The target is a colicin D immunity protein domain-containing protein from unclassified Chloroflexota, and the sequence shown may cover only one domain of it. The binder is a nanobody (VHH) of 118 residues, numbered sequentially along the chain rather than by an antibody scheme. All structures and binding outcomes described here come from computation, not measurement.

Target sequence: MRPDDPRFATFPRETGPAQLRWFILQTAKGVLSIQEFLADFRSLHEAIERAGAPEYASPQEAKAIWDVLWAVEFCSPDISKEENPEDWYIPEEVLTIVRRSAEKLER

Starting design: QVQLVESGGGLVQAGGSLRLSCVVSGSILSTSNVGWYRQAPGKQRELVAAILSVGKLRYVDSVKGRFTISKDNAKKTVYLQMNSLKPEDTADYFCNLDDVDSDDVNVWGQGTQVTVSS

Predicted starting complex, target first:
């Protein structure tokens, strides 16, 4: 959390899936860049799982968040350095998936 | 309902091999992302290997060259071939399925235990 960054004024204080939802929504809006998202999203999820089993608000929320987790797991910042570049998403493809999940989360 | 049932775990000596199976019922394997995760006691669950519906493959570095993920859409089964097993591979192994065409299908199996003795 970045208490001196005004973009984080609404970041949920309680450790849990609401923090993941917030990151997805702010990145879809362009408030956070995809690079900032990719830097922090996986480690945030790991911290939430370490704190206990996450309680998602619904199966649909869990699914929308897991779609993004799968995309992040398969993302490379530089596919030219990968042994099999076709096995990886580039950040722009992940952003498309983030925006799709954000739409599902707001329904 | 979608169900995943893992099998093929057991006790094996270091250097040995096991083949895990994950049988999927109630969902379409060909439109799904699937993966194997493992969890050792007192540790966080970690990805081992995954295959996306579009064919992208991912292995964690510690298993590259030793483990192979595959699927058979007709049998609705995902496999993990584990060769050159090490004591560090000892864990409970779970499969995960995420149906890309669904709004709510992301499911886990109950797990199968793999124990590798030295």
């Amino acid at each position: 959390m970045r208490p001196d960054d005004p973009r984080f004024a609404t970041f949920p204080r309680e450790t849990g899936p609401a923090q993941l939802r917030w990151f997805i929504l702010q990145t879809a809006k362009g408030v956070l860049s995809i690079q900032e998202f990719l830097a922090d999203f996986r480690s945030l999820h790991e911290a939430i799982e370490r704190a206990g089993a996450p309680e998602y608000a619904s199966p649909q929320e869990a699914k929308a968040i897991w779609d993004v987790l799968w995309a992040v797991e398969f993302c490379s910042p530089d596919i030219s350095k990968e042994e099999n570049p076709e096995d990886w998403y580039i950040p722009e493809e992940v952003l498309t998936i983030v925006r799709r999940s954000a739409e599902k989360l707001e329904r | 309902q979608v169900q995943l049932v893992e099998s093929g775990g057991g006790l094996v000596q270091a250097g040995g091999s096991l083949r895990l199976s994950c049988v999927v019922s109630g969902s379409i394997l060909s439109t799904s992302n699937v993966g194997w995760y493992r969890q050792a006691p007192g540790k966080q669950r970690e990805l081992v290997a995954a295959i996306l519906s579009v064919g992208k493959l991912r292995y964690v570095d510690s298993v590259k060259g030793r483990f192979t993920i595959s699927k058979d859409n007709a049998k609705k089964t995902v496999y993990l071939q584990m060769n050159s097993l090490k004591p560090e591979d000892t864990a409970d192994y779970f499969c995960n399925l995420d149906d890309v065409d669904s709004d709510d299908v992301n499911v886990w199996g109950q797990g199968t235990q793999v124990t590798v003795s030295s």

The starting design lies across a helical face of the target. Binder CDR3 covers target K63, W66 and W70, with N33 of CDR1 also resting on W70. CDR2 covers target W70 and F74 and reaches the stretch from E86 to Y89, where a helix gives way to a loop. From the binder's framework, Q44, R45, L47 and W108 meet target R50, E49, E73 and W66, respectively. Each trial makes replacements in the working design, the best so far, and is compared with it.

## Trial 1: V34S

Binder V34, in CDR1, only grazes target W70. Introducing V34S is predicted to lower binding. The variant has no reliably modelled position on the target, and V34 is kept. So faint a contact does not explain the loss, though valine may support the nanobody's own fold better than a small, polar serine.

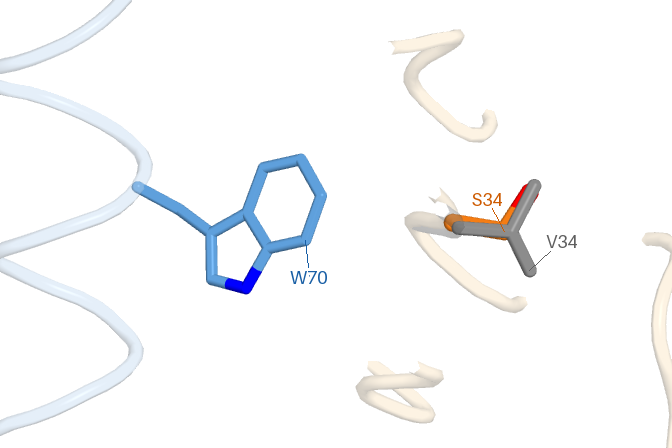
V34S beside target W70, with the old side chain in gray, the new one in orange and the target in blue. Dashes in these pictures mark polar contacts in a single prediction; only those that persist from model to model count as bonds in the text.

## Trial 2: D101E

Binder D101, in CDR3, has no lasting contact with the target. Put simply, D101E is expected to make this binder stick about as tightly as before. Glutamate keeps the negative charge, adds a methylene group and likewise finds no steady partner. The working design is unchanged.

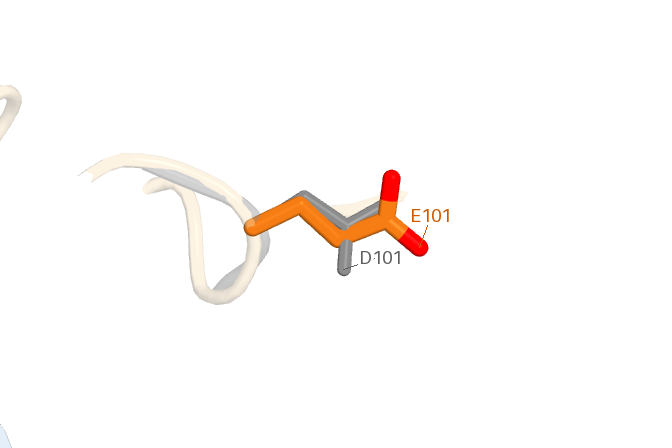
D101E, with no target residue near enough to be drawn.

## Trial 3: G35M

Binder G35, in CDR1, lies at the fringe of target W70. In this binder, G35M reduces predicted binding. No dependable arrangement of the complex emerges, and G35 stays. Glycine has no side chain, so methionine may demand room that is unavailable beside the tryptophan.

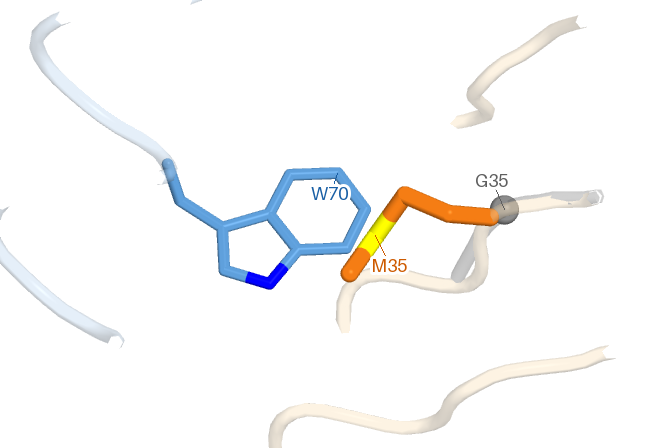
G35M near target W70, with the variant superimposed on the earlier design's pose.

## Trial 4: D98E

Binder D98, in CDR3, lies against target K63 and W70 and forms a salt bridge with K63, but it is also close to the like-charged D67. If D98E goes ahead, the working design is predicted to be by far the better binder. The variant cannot be placed with confidence and is dropped. A longer acid may disturb the pairing with K63 while bringing its charge nearer to D67.

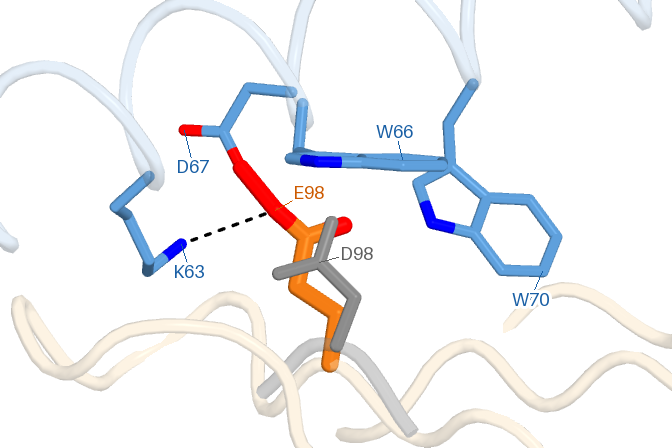
D98E among target K63, W66, D67 and W70.

## Trial 5: A50L and D99A

Binder A50, in CDR2, sits against target W70 and F74, while D99, in CDR3, hydrogen bonds to target K63 through its backbone. Introducing A50L and D99A is predicted to lower binding sharply. The binding geometry becomes uncertain, and neither is retained. Leucine may be too large for the space beneath the aromatic rings, although losing the aspartate could also alter the shape of CDR3.

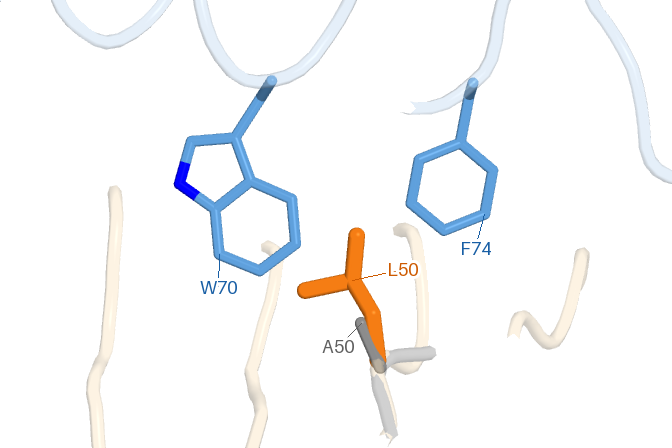
A50L beside target W70 and F74, with the variant superimposed on the earlier design's pose.

## Trial 6: V105P

Binder V105, in CDR3, just brushes target K63. Put simply, V105P should leave predicted binding about where it was. Proline rests against target P59, but binder N96 loses its hydrogen bond to W70, and binder D103 loses its salt bridges to target K104 and R107. The gain may offset the losses, or those polar contacts may matter little. V105 is kept.

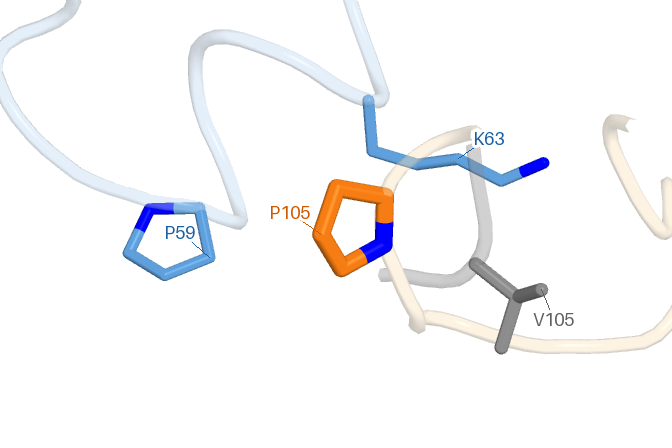
V105P with target P59 and K63.

## Trial 7: L57P and N96K

Binder L57, in CDR2, makes a backbone hydrogen bond to target D87. Binder N96, in CDR3, both touches and hydrogen bonds to target W70. In this binder, L57P with N96K greatly reduces predicted binding. No credible complex is obtained, and both are discarded. Either could be responsible: proline lacks a backbone NH and restricts the chain, while lysine brings a long, charged side chain to a largely nonpolar surface.

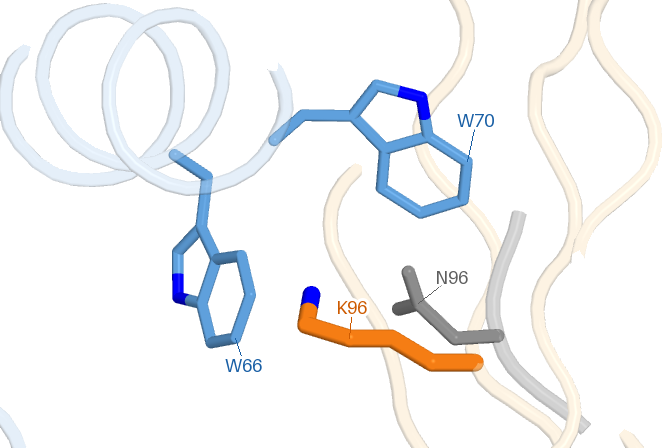
N96K beside target W66 and W70.

## Trial 8: G35L and L52K

Binder G35 is at the edge of target W70, and L52, in CDR2, nestles among target W70, F74 and Y89. If G35L and L52K go ahead, the working design is expected to remain much the stronger binder. The variant finds no well-defined position and is set aside. Leucine may crowd position 35, as methionine seemed to, and a charge at position 52 may be costly to bury among aromatic rings. Their effects cannot be separated.

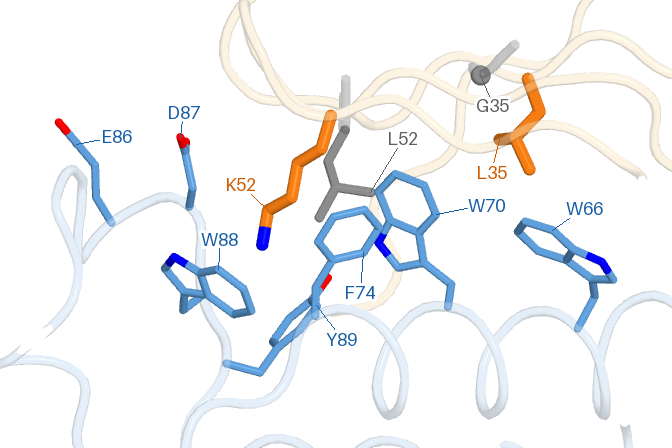
L52K and G35L with target W66, W70, F74 and E86 to Y89.

## Trial 9: A50V and L57F

Binder A50 contacts target W70 and F74, and the backbone of L57 bonds to target D87. Introducing A50V and L57F is predicted to weaken binding greatly. The modelled placement is unreliable, so neither is adopted. A second setback involving a larger residue at position 50 suggests a tight space, but the phenylalanine could equally be disturbing CDR2.

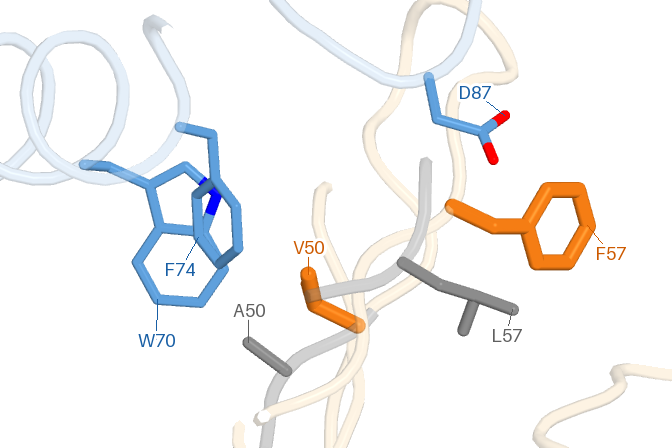
A50V and L57F with target W70, F74 and D87.

## Trial 10: S102N and V105R

Both positions are in CDR3, where the backbone of binder S102 hydrogen bonds to target K63 and V105 lightly touches the same lysine. Put simply, S102N with V105R is predicted to make this binder stick far less tightly. How the variant would sit is unresolved, and it is not kept. Arginine may be repelled by K63, in contrast to the uncharged proline tolerated here, and asparagine could also reshape the loop.

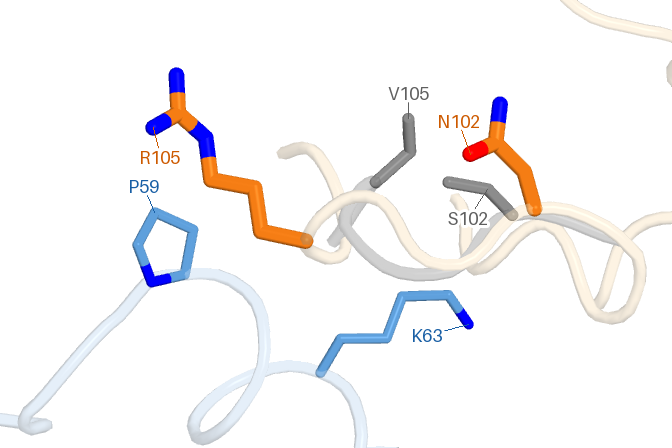
V105R and S102N near target P59 and K63.

## Trial 11: K56N

Binder K56, in CDR2, lies along target F74, D87, W88 and Y89 and hydrogen bonds to the backbone of E86 and W88. In this binder, K56N causes a large drop in predicted binding. No trustworthy pose remains, and K56 stays. Lysine probably fits because its hydrocarbon stem lines the aromatic rings while its amine reaches backbone carbonyls. Asparagine is too short to do both.

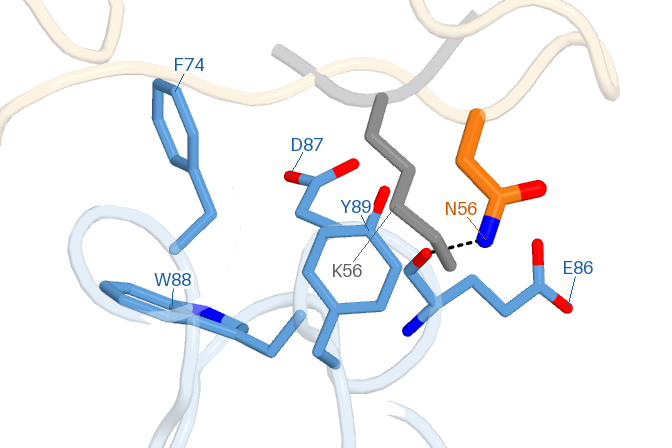
K56N with target F74, E86, D87, W88 and Y89.

## Trial 12: G55H and L57N

In CDR2, binder G55 skims target D87, to which the backbone of L57 is hydrogen bonded. If G55H and L57N go ahead, the working design is predicted to be the better binder. The variant's position on the target is uncertain, and the pair is rejected. Glycine may allow a turn that histidine strains, or leucine may help hold that turn in place.

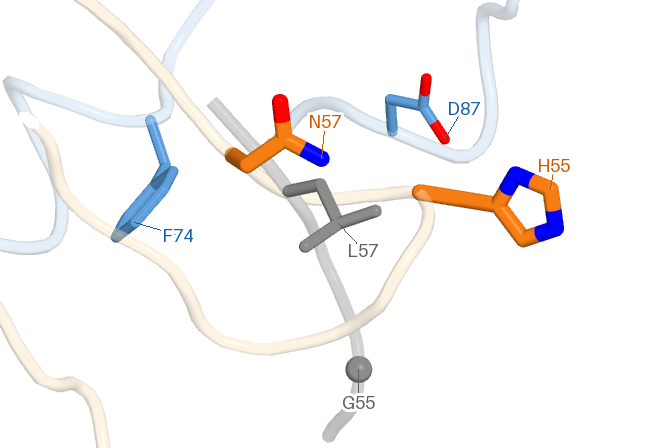
L57N and G55H near target F74 and D87.

## Trial 13: K56R and N106L

Binder K56 spans target F74 and E86 to Y89, while N106, in CDR3, leans on target W66. Introducing K56R and N106L is predicted to lower binding steeply. No convincing complex results, and both original residues remain. Arginine preserves the charge, but its broad, flat tip may not fit where lysine's amine does. A contribution from N106L cannot be excluded.

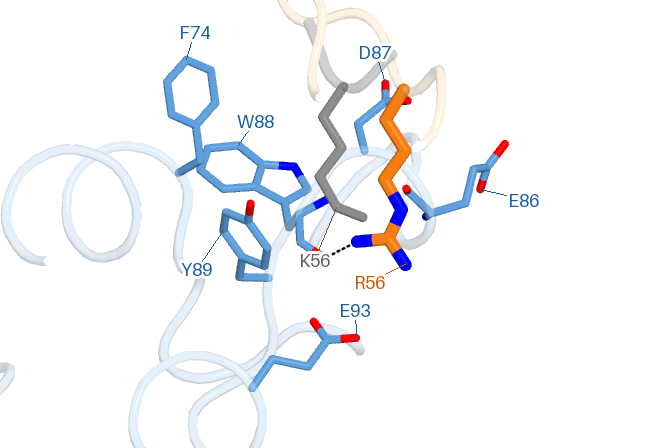
K56R with target F74, E86 to Y89, and E93.

## Trial 14: L52N and D98Y

Binder L52 touches target W70, F74 and Y89. Binder D98 contacts target W70 and pairs with K63, close to the negative D67. Put simply, L52N with D98Y is predicted to make this binder stick more tightly, and the variant becomes the working design.

N52 keeps the contact with F74 and hydrogen bonds to Y89. Y98 lies against K63, W66 and W70 and hydrogen bonds to K63 and D67, including their backbones. The backbone of binder V100 also gains a bond to K63. Lost are the bonds from binder K56 to the W88 backbone and from N96 to W70, and the salt bridge from binder D103 to target K104. Tyrosine plausibly helps by covering the tryptophans and replacing repulsion from D67 with a hydrogen bond, but neither replacement is tested alone.

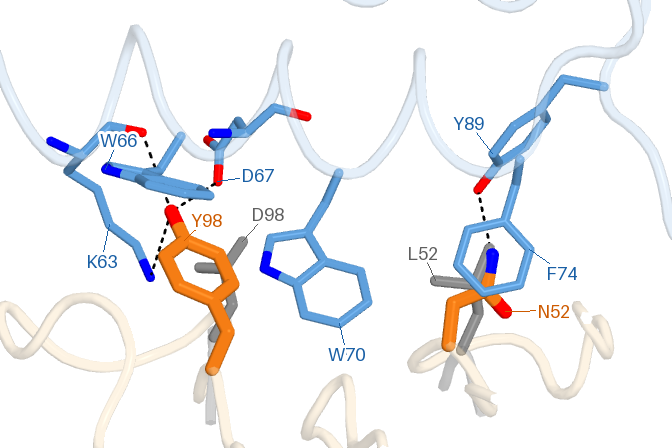
D98Y and L52N with target K63, W66, D67, W70, F74 and Y89.

## Trial 15: D101E

In the new working design, binder D101 makes glancing contact with target K63. In this binder, D101E boosts predicted binding and is carried forward. E101 also only grazes K63, so the contacts do not explain the gain. The same replacement was neutral in trial 2, which suggests that its effect depends on the surrounding residues.

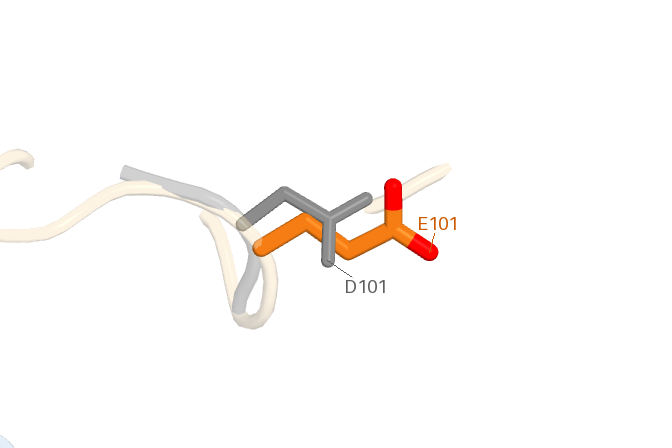
D101E, with no target residue within drawing range.

## Trial 16: N52S and K56R

Binder N52 touches target F74 and hydrogen bonds to Y89. K56 lies along target F74 and D87 to Y89 and bonds to the E86 backbone. If N52S and K56R go ahead, the working design is expected to be the better binder by a wide margin, so it stands.

S52 still touches F74 but loses the bond to Y89. R56 bonds to Y89 and the D87 backbone, giving up E86 and the contact with W88, and binder L57 loses its backbone bond to D87. Arginine may displace this part of CDR2, consistent with trial 13, though the shorter serine may share responsibility.

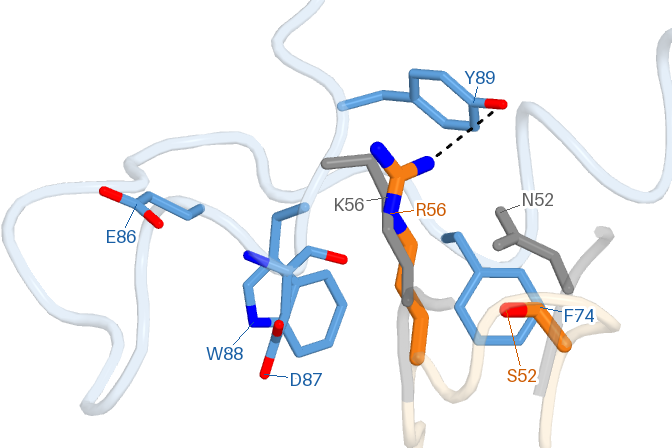
K56R and N52S with target F74, E86, D87, W88 and Y89.

## Trial 17: N52D and D103S

Binder N52 meets target F74 and Y89, while D103, in CDR3, now has only marginal contact with target P59 and K63. Introducing N52D and D103S is predicted to lower binding greatly. The complex cannot be modelled reliably, and neither is kept. Aspartate resembles asparagine in shape, so burying its charge beside aromatic rings is a likely cause, although D103S is not isolated.

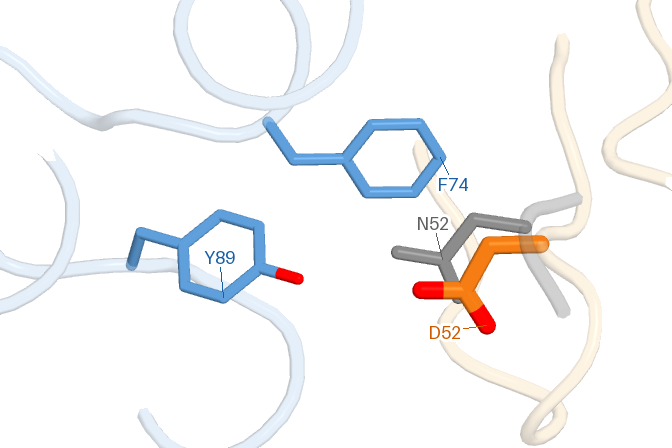
N52D beside target F74 and Y89.

## Trial 18: I28T and N33H

In CDR1, binder I28 has no persistent target contact, and N33 rests on target W70. Put simply, I28T with N33H is predicted to make this binder stick more tightly, and both are carried forward. T28 stays clear of the target, H33 lies against W70, and binder V105 now packs against K63. A histidine ring may cover the tryptophan better than an amide does, but an indirect effect of T28 is also possible.

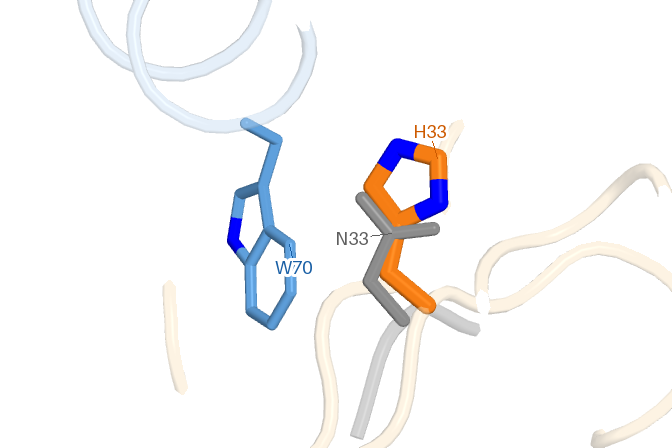
N33H beside target W70.

## The resulting design

The best design overall carries I28T, N33H, L52N, D98Y and D101E. It is predicted to bind far better than the starting design, and its interface is modelled with confidence.

Final design: QVQLVESGGGLVQAGGSLRLSCVVSGSTLSTSHVGWYRQAPGKQRELVAAINSVGKLRYVDSVKGRFTISKDNAKKTVYLQMNSLKPEDTADYFCNLYDVESDDVNVWGQGTQVTVSS

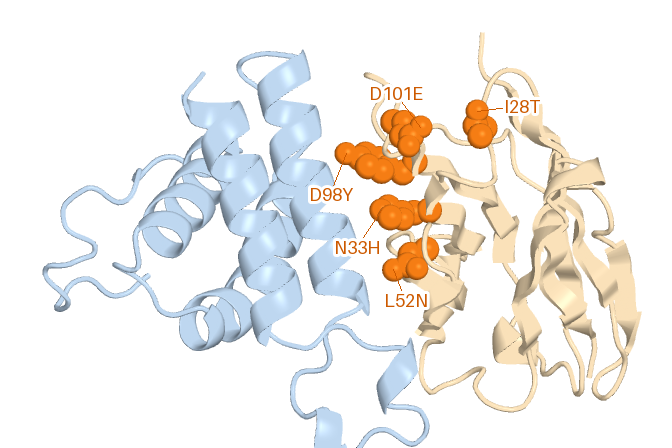
The whole final complex, with the target in pale blue, the binder in pale orange and the side chains that differ from the start as orange spheres.

## What the target wants

The predictions favor covering the target's exposed W66, W70 and F74 with uncharged side chains of closely matched size. Binder Y98 spans W66 and W70 while hydrogen bonding to D67, H33 rests on W70, and N106 touches W66 and bonds to W70. Beside F74, they favor a small A50 and a neutral N52 that can bond to Y89. Because H33, N52 and Y98 arrived in paired replacements, their individual contributions remain uncertain.

Two flanking sites complete the modelled interface. At one, binder K56 reaches across target F74 and D87 to Y89 to the E86 backbone, the L57 backbone holds D87, and R58 forms a salt bridge with E73 despite lying near target R42. At the other, target K63 hydrogen bonds to the backbones of binder D99, S102 and D104, with V105 packed alongside. E101 is favored in this setting, without a clear structural reason.

The predictions argue against serine at binder position 34, bulk at 35, asparagine at 56 and glutamate at 98. On the weaker evidence of paired replacements, they also disfavor larger residues at 50, either charge at 52, arginine at 56 or 105, and changes to G55 and L57.